# Side-chain replacements in a minibinder for an Alteromonadaceae anti-sigma factor antagonist

Target, an anti-sigma factor antagonist from Alteromonadaceae: MKISTQALPQNELLISIEGEFDALGCQSTKNEWDAISTQDNQLDIVLDLSATTFLDSSGVGAIVFLFKRIRAKRGSMKICGANGQPLELLDLLRVHRAIPITSSLHH

Starting minibinder, 89 residues: SDDELYDRAAEAIRTGDRERFEEFLRELRERYGDDAAAIQDAARDVQRRAGVSEFLIEYMDALFDLAAELEVDPHLVFYLPYESLTRHQ

Predicted starting complex, target first:
């Protein structure tokens, strides 16, 4: 699992997840995820799952953990690019009822 | 007892024994029904017994909290951590 971050226009932070967003992936990237979850500089988060090949409940838990931190700071979060199994899991857990899920970066 | 039940569930996670974990989930539903708080407490305890890192347990707690807000079946949430932890064994 690889995490990439990029500053976007309008002070958004793009977070891109490549590979398997699962318990092992969460363990290997814990320090990076913690740094993202505690920063106060960019509170409008776009989570790009287009290169995410697998998602489990630990991965969804990590997403929800970040969402709660951002919401507490009056920021916003949306998910884009999810497809296949990751999208199916997010739909099963009804995550779209709390975190907007779009097919592209701008929707 | 709950201790024996939860130890068997933790062993099922550690060894990837899906059948024993599914038996645990059926027994948990018999004891607590769909009581989300009770299921979350059980999941926390079983994960600790299985040696799951505390930060992953915190992630799962966050997911249980959101699932309760969204009225998602808590047993579905608990089953997914088992699949995650056993996928690579």

The site centered on target Asp56, Ser57 and Ser58, a polar patch where a loop entered a helix. Beside it lay a nonpolar surface including target Val60, Gly61, Val64, Phe65 and Leu93, with charged residues around the rim. The binder covered this area with its fourth and fifth helices and adjoining loops.

All structures and effects described here are a model's predictions, unverified by measurement. Each design was made from the parent sequence, the best binder up to that point, and its replacements were carried forward only if it ranked higher.

## Arg87Glu

Binder Arg87, in the fifth helix, formed salt bridges with target Glu20 and Asp22 and lay against Phe54. The Arg87Glu variant's predicted affinity for the target was maintained. Glu87 found no steady partner, while binder His88 switched its hydrogen bond from target Asp22 to Glu20. Tolerance of a charge reversal suggested that the bridges contributed little.

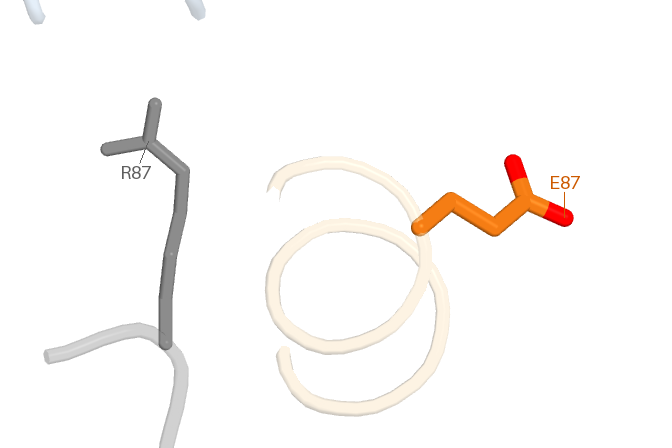
Arg87Glu, with the old binder laid onto the new pose, the old side chain gray and the new one orange; target residues, blue in other close-ups, are too distant to be drawn. Each close-up shows one of several predicted models, with close polar atoms joined by dashes; only those that persist from model to model count as bonds in the text.

## Leu56Trp and Ser84Asn

Binder Leu56, in the fourth helix, touched target Gln27, and Ser84, in the fifth, hydrogen-bonded to target Asp56. Once Leu56Trp and Ser84Asn were introduced, the modelled interaction weakened greatly.

Trp56 spread across target Ala23, Cys26, Gln27 and Ser58, while Asn84 touched Asp56 without the hydrogen bond. Binder Tyr59 and Leu63 lost contact with target Cys26 and Ser57, respectively. The bulky indole may have displaced the helix, but the missing bond could also have been responsible.

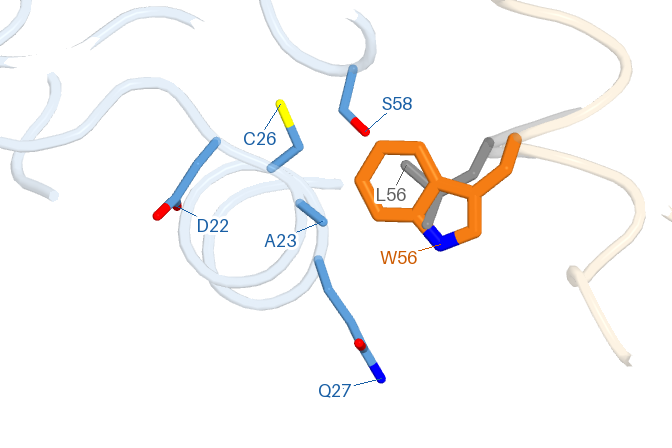
Leu56Trp beside target Ala23, Cys26, Gln27 and Ser58.

## Arg87Met

This design put an uncharged chain in place of the binder arginine that paired with target Glu20 and Asp22. With the parent sequence as the baseline, Arg87Met left computed affinity about level. Met87 made no lasting contact, again suggesting dispensable salt bridges, as is common where water competes for the charges.

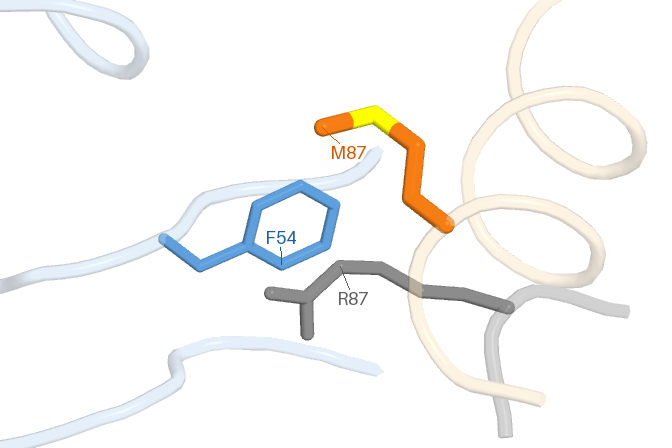
Arg87Met near target Phe54, with the old binder laid onto the new pose.

## Ala62Ile and Glu69Tyr

In the binder's fourth helix, Ala62 rested against target Val64 and Phe65, and Glu69 grazed target Arg71. Together, Ala62Ile and Glu69Tyr were predicted to be affinity-reducing.

Ile62 kept the same partners and Tyr69 had no steady one. Binder Asp65 lost its salt bridge to target Lys68, and binder Leu66 left target Ala98. Isoleucine may have propped the helix away from the surface, although its effect was not separated from the tyrosine's.

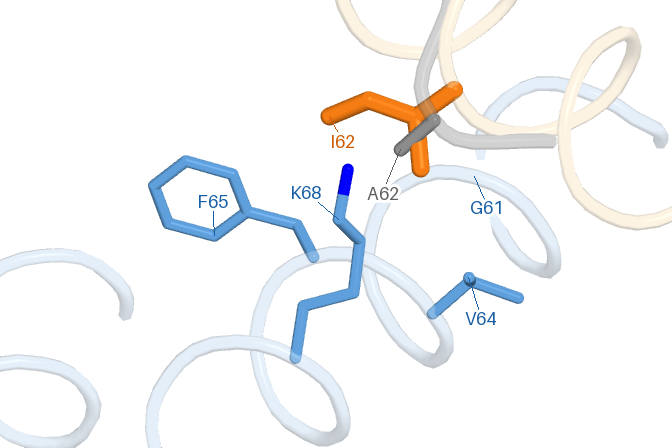
Ala62Ile facing target Gly61, Val64, Phe65 and Lys68.

## Leu63Arg and Leu70Phe

Binder Leu63 contacted target Ser57, Val60 and Leu93, while Leu70, at the end of the same helix, lay against target Arg94 and Arg97. Benchmarked against the parent sequence, the variant with Leu63Arg and Leu70Phe ranked lower for predicted binding.

Arg63 hydrogen-bonded to the backbone of target Ser57 but left Leu93, and Phe70 settled on target Arg97 and Ala98. Binder Val72 and Leu76 also parted from target Leu93 and Leu92. The larger side chains probably disrupted the fit over this nonpolar patch.

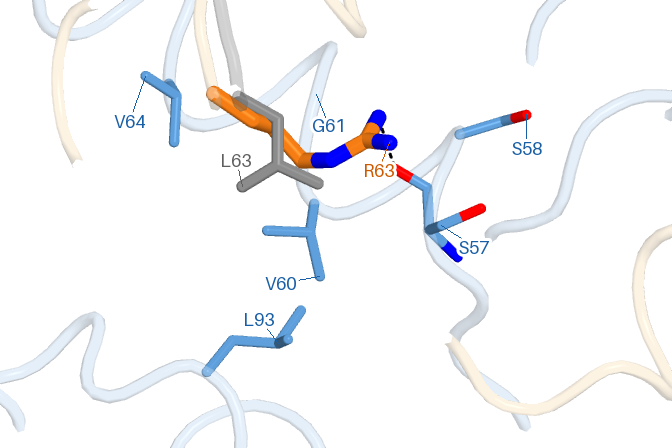
Leu63Arg among target Ser57, Val60, Gly61 and Leu93.

## Ala62Val

Ala62Val modestly enlarged the binder side chain facing target Val64 and Phe65. The variant's computed affinity was essentially unchanged. Val62 kept both contacts and also reached target Lys68, so there appeared to be room for a small branched residue, but no reward for it.

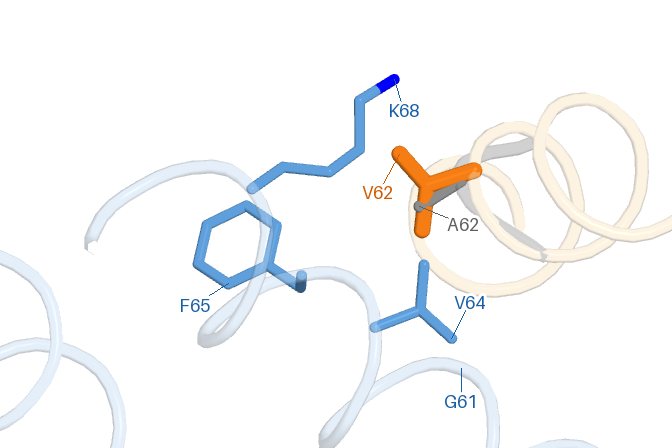
Ala62Val with target Gly61, Val64, Phe65 and Lys68.

## Tyr59His

Binder Tyr59, in the fourth helix, covered target Cys26, Gly61, Ala62 and Phe65. With Tyr59His introduced, the predicted interaction weakened sharply.

His59 no longer reached target Cys26, and binder Leu63 lost contact with target Ser57. The target's small glycine and alanine likely left a hollow that a large aromatic ring filled better than the smaller, more polar imidazole.

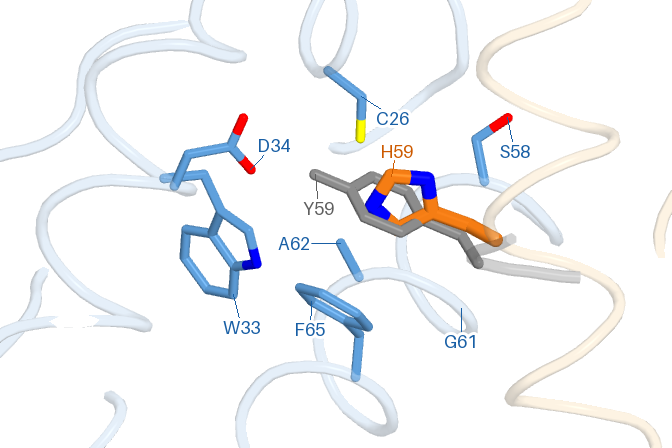
Tyr59His among target Cys26, Trp33, Gly61, Ala62 and Phe65.

## Met60Gln

Binder Met60, in the fourth helix, leaned on target Ser57. Relative to the parent sequence, Met60Gln raised predicted affinity, and it was carried forward.

Gln60 preserved the contact and added a hydrogen bond to target Ser57, suggesting that an amide suited this polar spot better than a thioether. Farther away, binder Leu70 and Glu71 gained backbone hydrogen bonds to target Arg94.

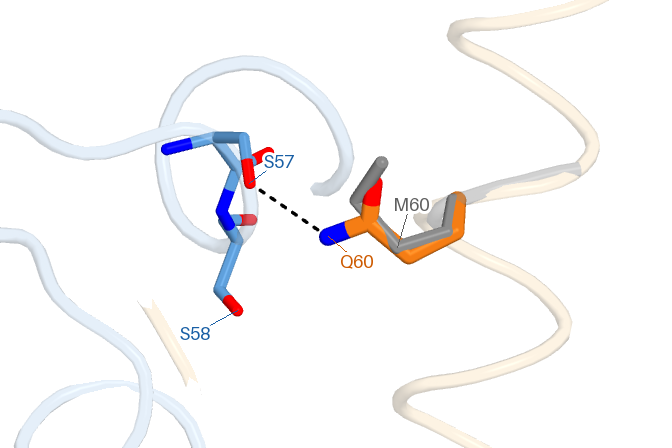
Met60Gln beside target Ser57 and Ser58.

## Phe55Met and Pro81Met

Binder Phe55, in the fourth helix, lay on target Cys26, Gln27 and Lys30, while Pro81, in the fifth, only brushed target Ser57. Phe55Met with Pro81Met was computed to be strongly affinity-enhancing, and this design became the parent sequence.

Met55 kept the same partners, and binder Leu56 gained contact with target Ala23. Met81 formed a backbone hydrogen bond to target Ser57. Proline lacks a backbone NH, so supplying that donor was a plausible cause, though this design alone could not divide the credit.

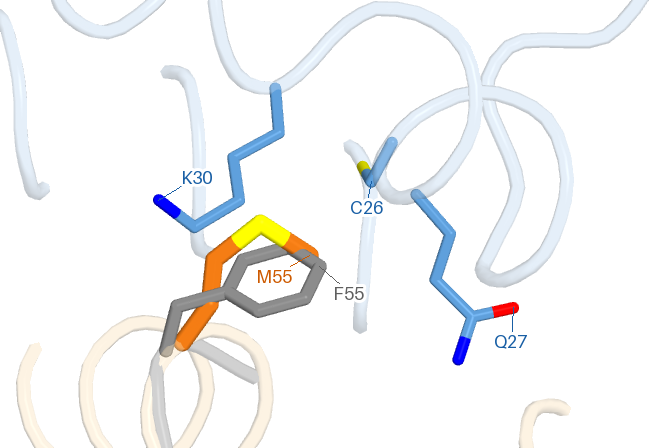
Phe55Met against target Cys26, Gln27 and Lys30.

## Met81Ala

Met81Ala shortened the binder residue whose backbone bonded to target Ser57. Against the new parent sequence, the variant ranked about equally for modelled binding. Ala81 retained the bond, supporting the inference that the main chain mattered here more than the side chain.

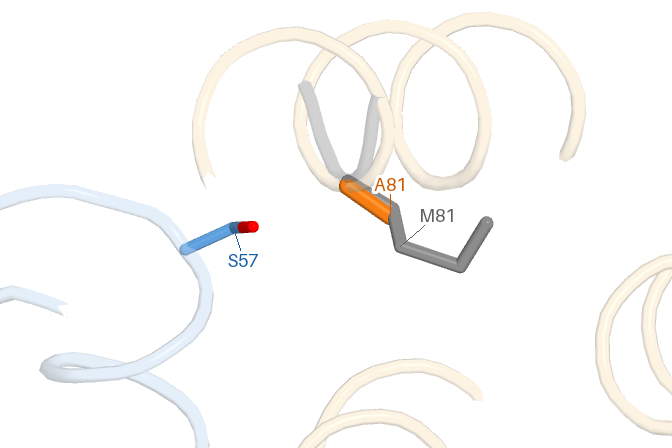
Met81Ala next to target Ser57.

## Val72Pro and Ser84Ala

Binder Val72, in the loop between the interface helices, touched target Leu93 and Arg94. Binder Ser84 by now hydrogen-bonded to both target Asp56 and Ser58. With Val72Pro and Ser84Ala, predicted affinity decreased.

Ala84 lacked the hydroxyl for those bonds, Pro72 scarcely reached target Leu93, and the backbone bonds from binder Leu70 and Glu71 to target Arg94 disappeared. Either a reshaped loop or the missing hydroxyl could have explained the decline.

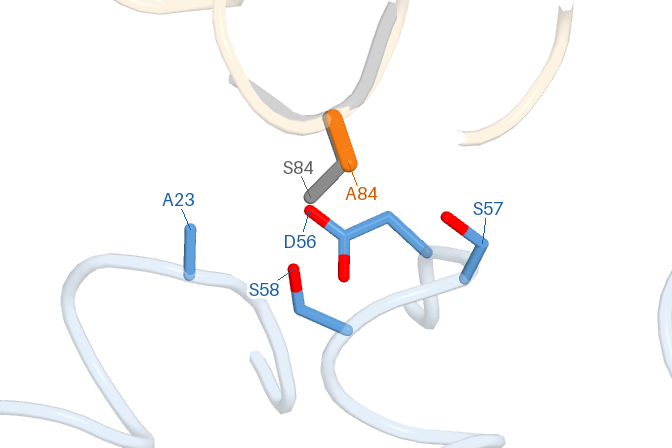
Ser84Ala near target Ala23, Asp56, Ser57 and Ser58.

## Gln60Glu and Glu69Asp

Binder Gln60 hydrogen-bonded to target Ser57 and Ser58 in this parent, while binder Glu69 skimmed target Arg71. After Gln60Glu and Glu69Asp were introduced, the modelled interaction persisted at about the same strength.

Glu60 held both serines and added a bond to the backbone of target Ser58, while Asp69 had no stable contact. The cost of stripping water from a carboxylate may have offset the added bond.

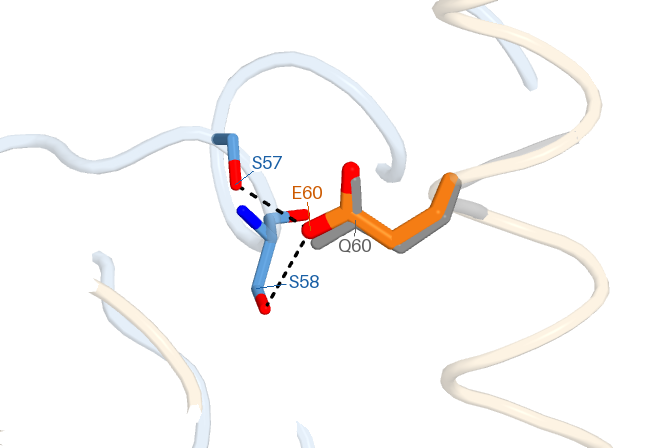
Gln60Glu with target Ser57 and Ser58.

## Asp65Thr and Glu71Gln

Binder Asp65, in the fourth helix, paired with target Lys68, and the binder's loop residue Glu71 bonded through its backbone to target Arg94. Asp65Thr and Glu71Gln kept expected affinity at the parent's baseline. Thr65 lost the salt bridge, apparently another dispensable one, while Gln71 kept a bond that did not involve its side chain.

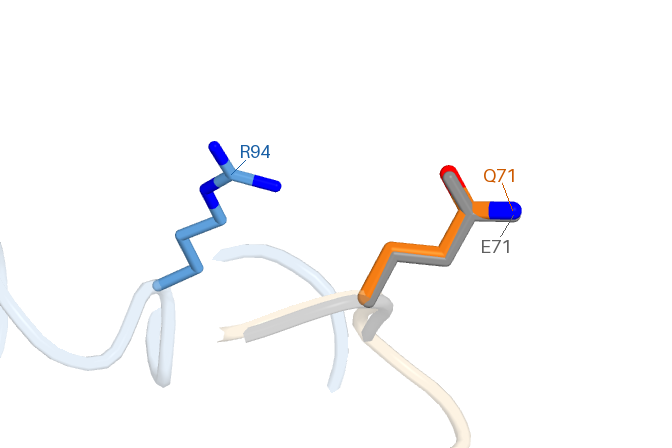
Glu71Gln beside target Arg94.

## Met55Tyr and Tyr59Trp

Binder Met55 touched target Cys26, Gln27 and Lys30, and binder Tyr59 occupied the surface around target Gly61, now including Trp33. The combination of Met55Tyr and Tyr59Trp was predicted to be affinity-neutral.

Trp59 retained the tyrosine's partners and added target Lys30, consistent with a preference for large rings. Tyr55 touched Lys30 and bonded to the backbone of target Gln27, but binder Leu56 lost its contacts, so gains and losses may have cancelled.

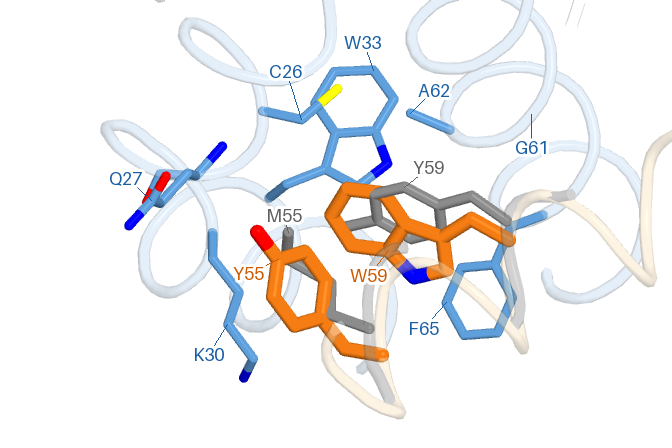
Tyr59Trp and Met55Tyr with target Cys26, Gln27, Lys30, Trp33 and Phe65.

## Leu63Glu and Leu66Ala

Binder Leu63 met target Ser57, Val60 and Leu93, and Leu66, a turn along, met target Val64 and Ala98. Compared with the parent sequence, the variant with Leu63Glu and Leu66Ala ranked about equally for computed binding.

Glu63 left target Leu93 and hydrogen-bonded to Ser57, while Ala66 kept only target Val64. Binder Gln60 and Leu80 lost bonds to target Ser58 and Ser57, respectively. The contacts did not explain why these losses were tolerated.

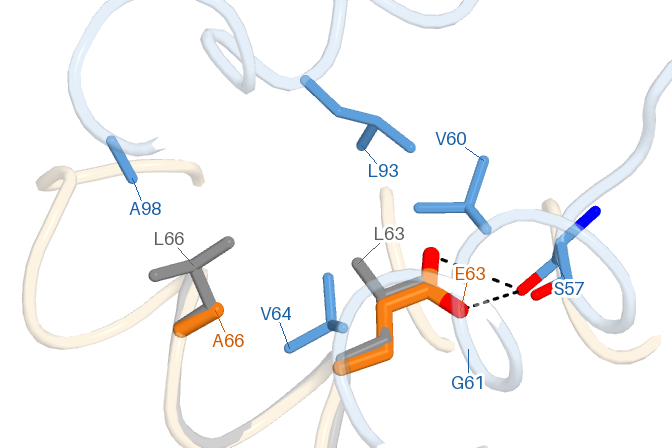
Leu63Glu and Leu66Ala facing target Ser57, Val60, Val64, Leu93 and Ala98.

## Met55Phe and Leu56Asn

Met55Phe restored the binder's original ring beside target Cys26, Gln27 and Lys30, while Leu56Asn replaced a leucine touching target Ala23 and Gln27. The variant's predicted affinity was maintained.

Phe55 kept the same neighbors, and Asn56 traded its packing for a hydrogen bond to target Ser58. Unless the asparagine masked a loss, this pointed to removal of binder Pro81 as the source of the earlier large gain.

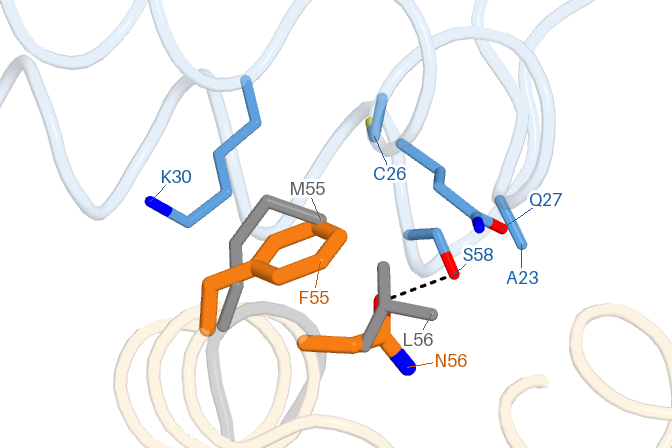
Met55Phe and Leu56Asn near target Ala23, Cys26, Gln27, Lys30 and Ser58.

## Leu56Arg and Arg87Tyr

Binder Leu56 sat against target Ala23 and Gln27, and binder Arg87 bridged target Glu20 and Asp22. Once Leu56Arg and Arg87Tyr were in place, the computed interaction weakened.

Both new residues made only glancing contacts. Binder Met55 left target Cys26, and binder Met81 lost its backbone bond to target Ser57. Because position 87 had tolerated other replacements, the long, charged Arg56 was the likelier cause, though the tyrosine could not be excluded.

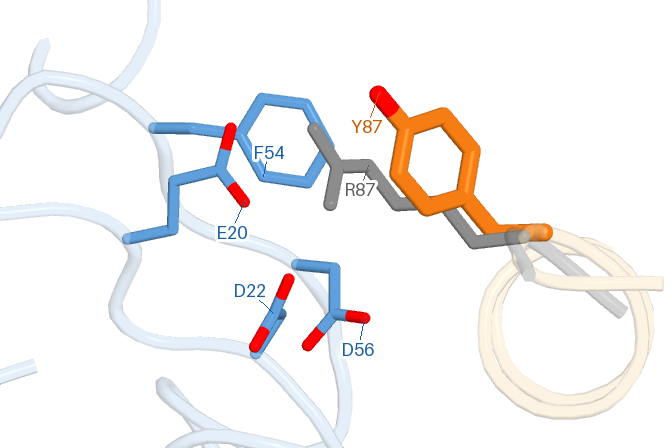
Arg87Tyr near target Glu20, Asp22, Phe54 and Asp56.

## Leu76Phe

Binder Leu76, in the fifth helix, touched target Leu92. Leu76Phe held predicted affinity at the level of the parent sequence. The ring also reached target Leu93, but binder Leu70 lost contact with target Ala98, possibly an even exchange.

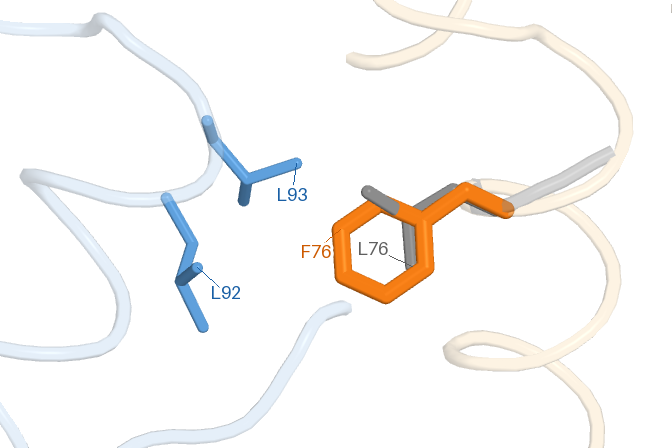
Leu76Phe against target Leu92 and Leu93.

## Leu66Val and Glu71Lys

Binder Leu66 contacted target Val64 and Ala98, and the backbone of binder Glu71 bonded to target Arg94. Leu66Val with Glu71Lys was modelled as affinity-neutral.

Val66 exchanged target Ala98 for Lys68, and binder Glu69 gained a salt bridge to target Arg71. Lys71 kept the backbone bond despite its reversed charge, suggesting again that this side chain mattered little.

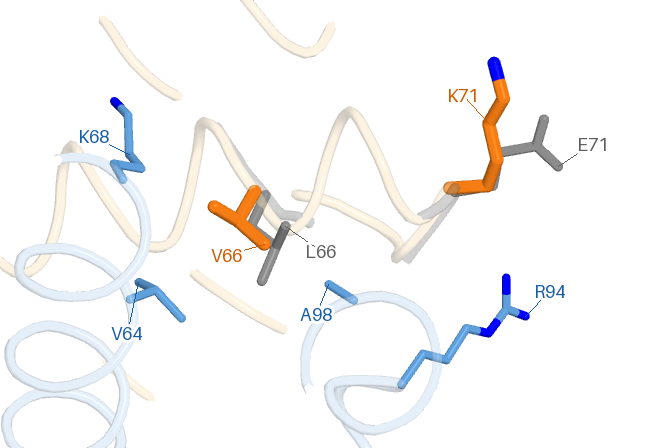
Leu66Val and Glu71Lys with target Val64, Lys68, Arg94 and Ala98.

## The final design and what the target wants

The best design carried Phe55Met, Met60Gln and Pro81Met. It ranked far above the start for predicted binding, and its interface was modelled with confidence.

Final sequence: SDDELYDRAAEAIRTGDRERFEEFLRELRERYGDDAAAIQDAARDVQRRAGVSEMLIEYQDALFDLAAELEVDPHLVFYLMYESLTRHQ

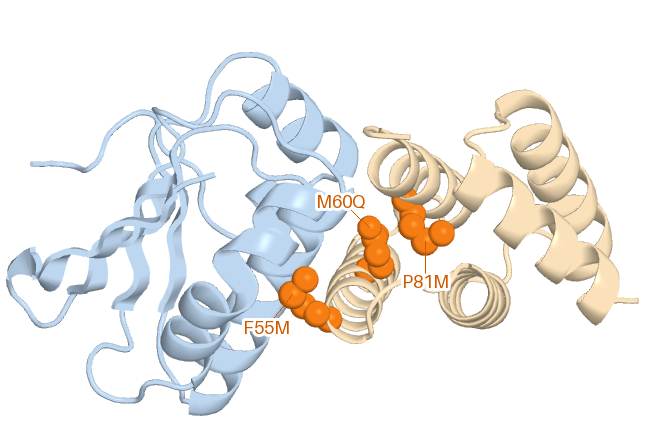
The whole final complex, with the target pale blue, the binder pale orange and the side chains changed by Phe55Met, Met60Gln and Pro81Met as orange spheres.

The predictions favored a large aromatic residue, tyrosine or tryptophan, at binder position 59, together with hydrogen bonds to target Asp56, Ser57 and Ser58. On the binder, these came from glutamine or glutamate at 60, an available backbone NH at 81, and probably serine at 84, which was replaced only alongside other changes.

Binder positions 55, 66, 71 and 76 accepted alternatives, and the salt bridges from 65 and 87 appeared optional. The predictions argued against histidine at 59 and, by inference, proline at 81. With less certainty, because the replacements came in pairs, they also disfavored tryptophan or arginine at 56, isoleucine at 62, arginine at 63 with phenylalanine at 70, and proline at 72. Enlarging the side chains around binder Tyr59 brought no predicted gain, whereas better hydrogen bonding to target Ser57 accompanied both improvements.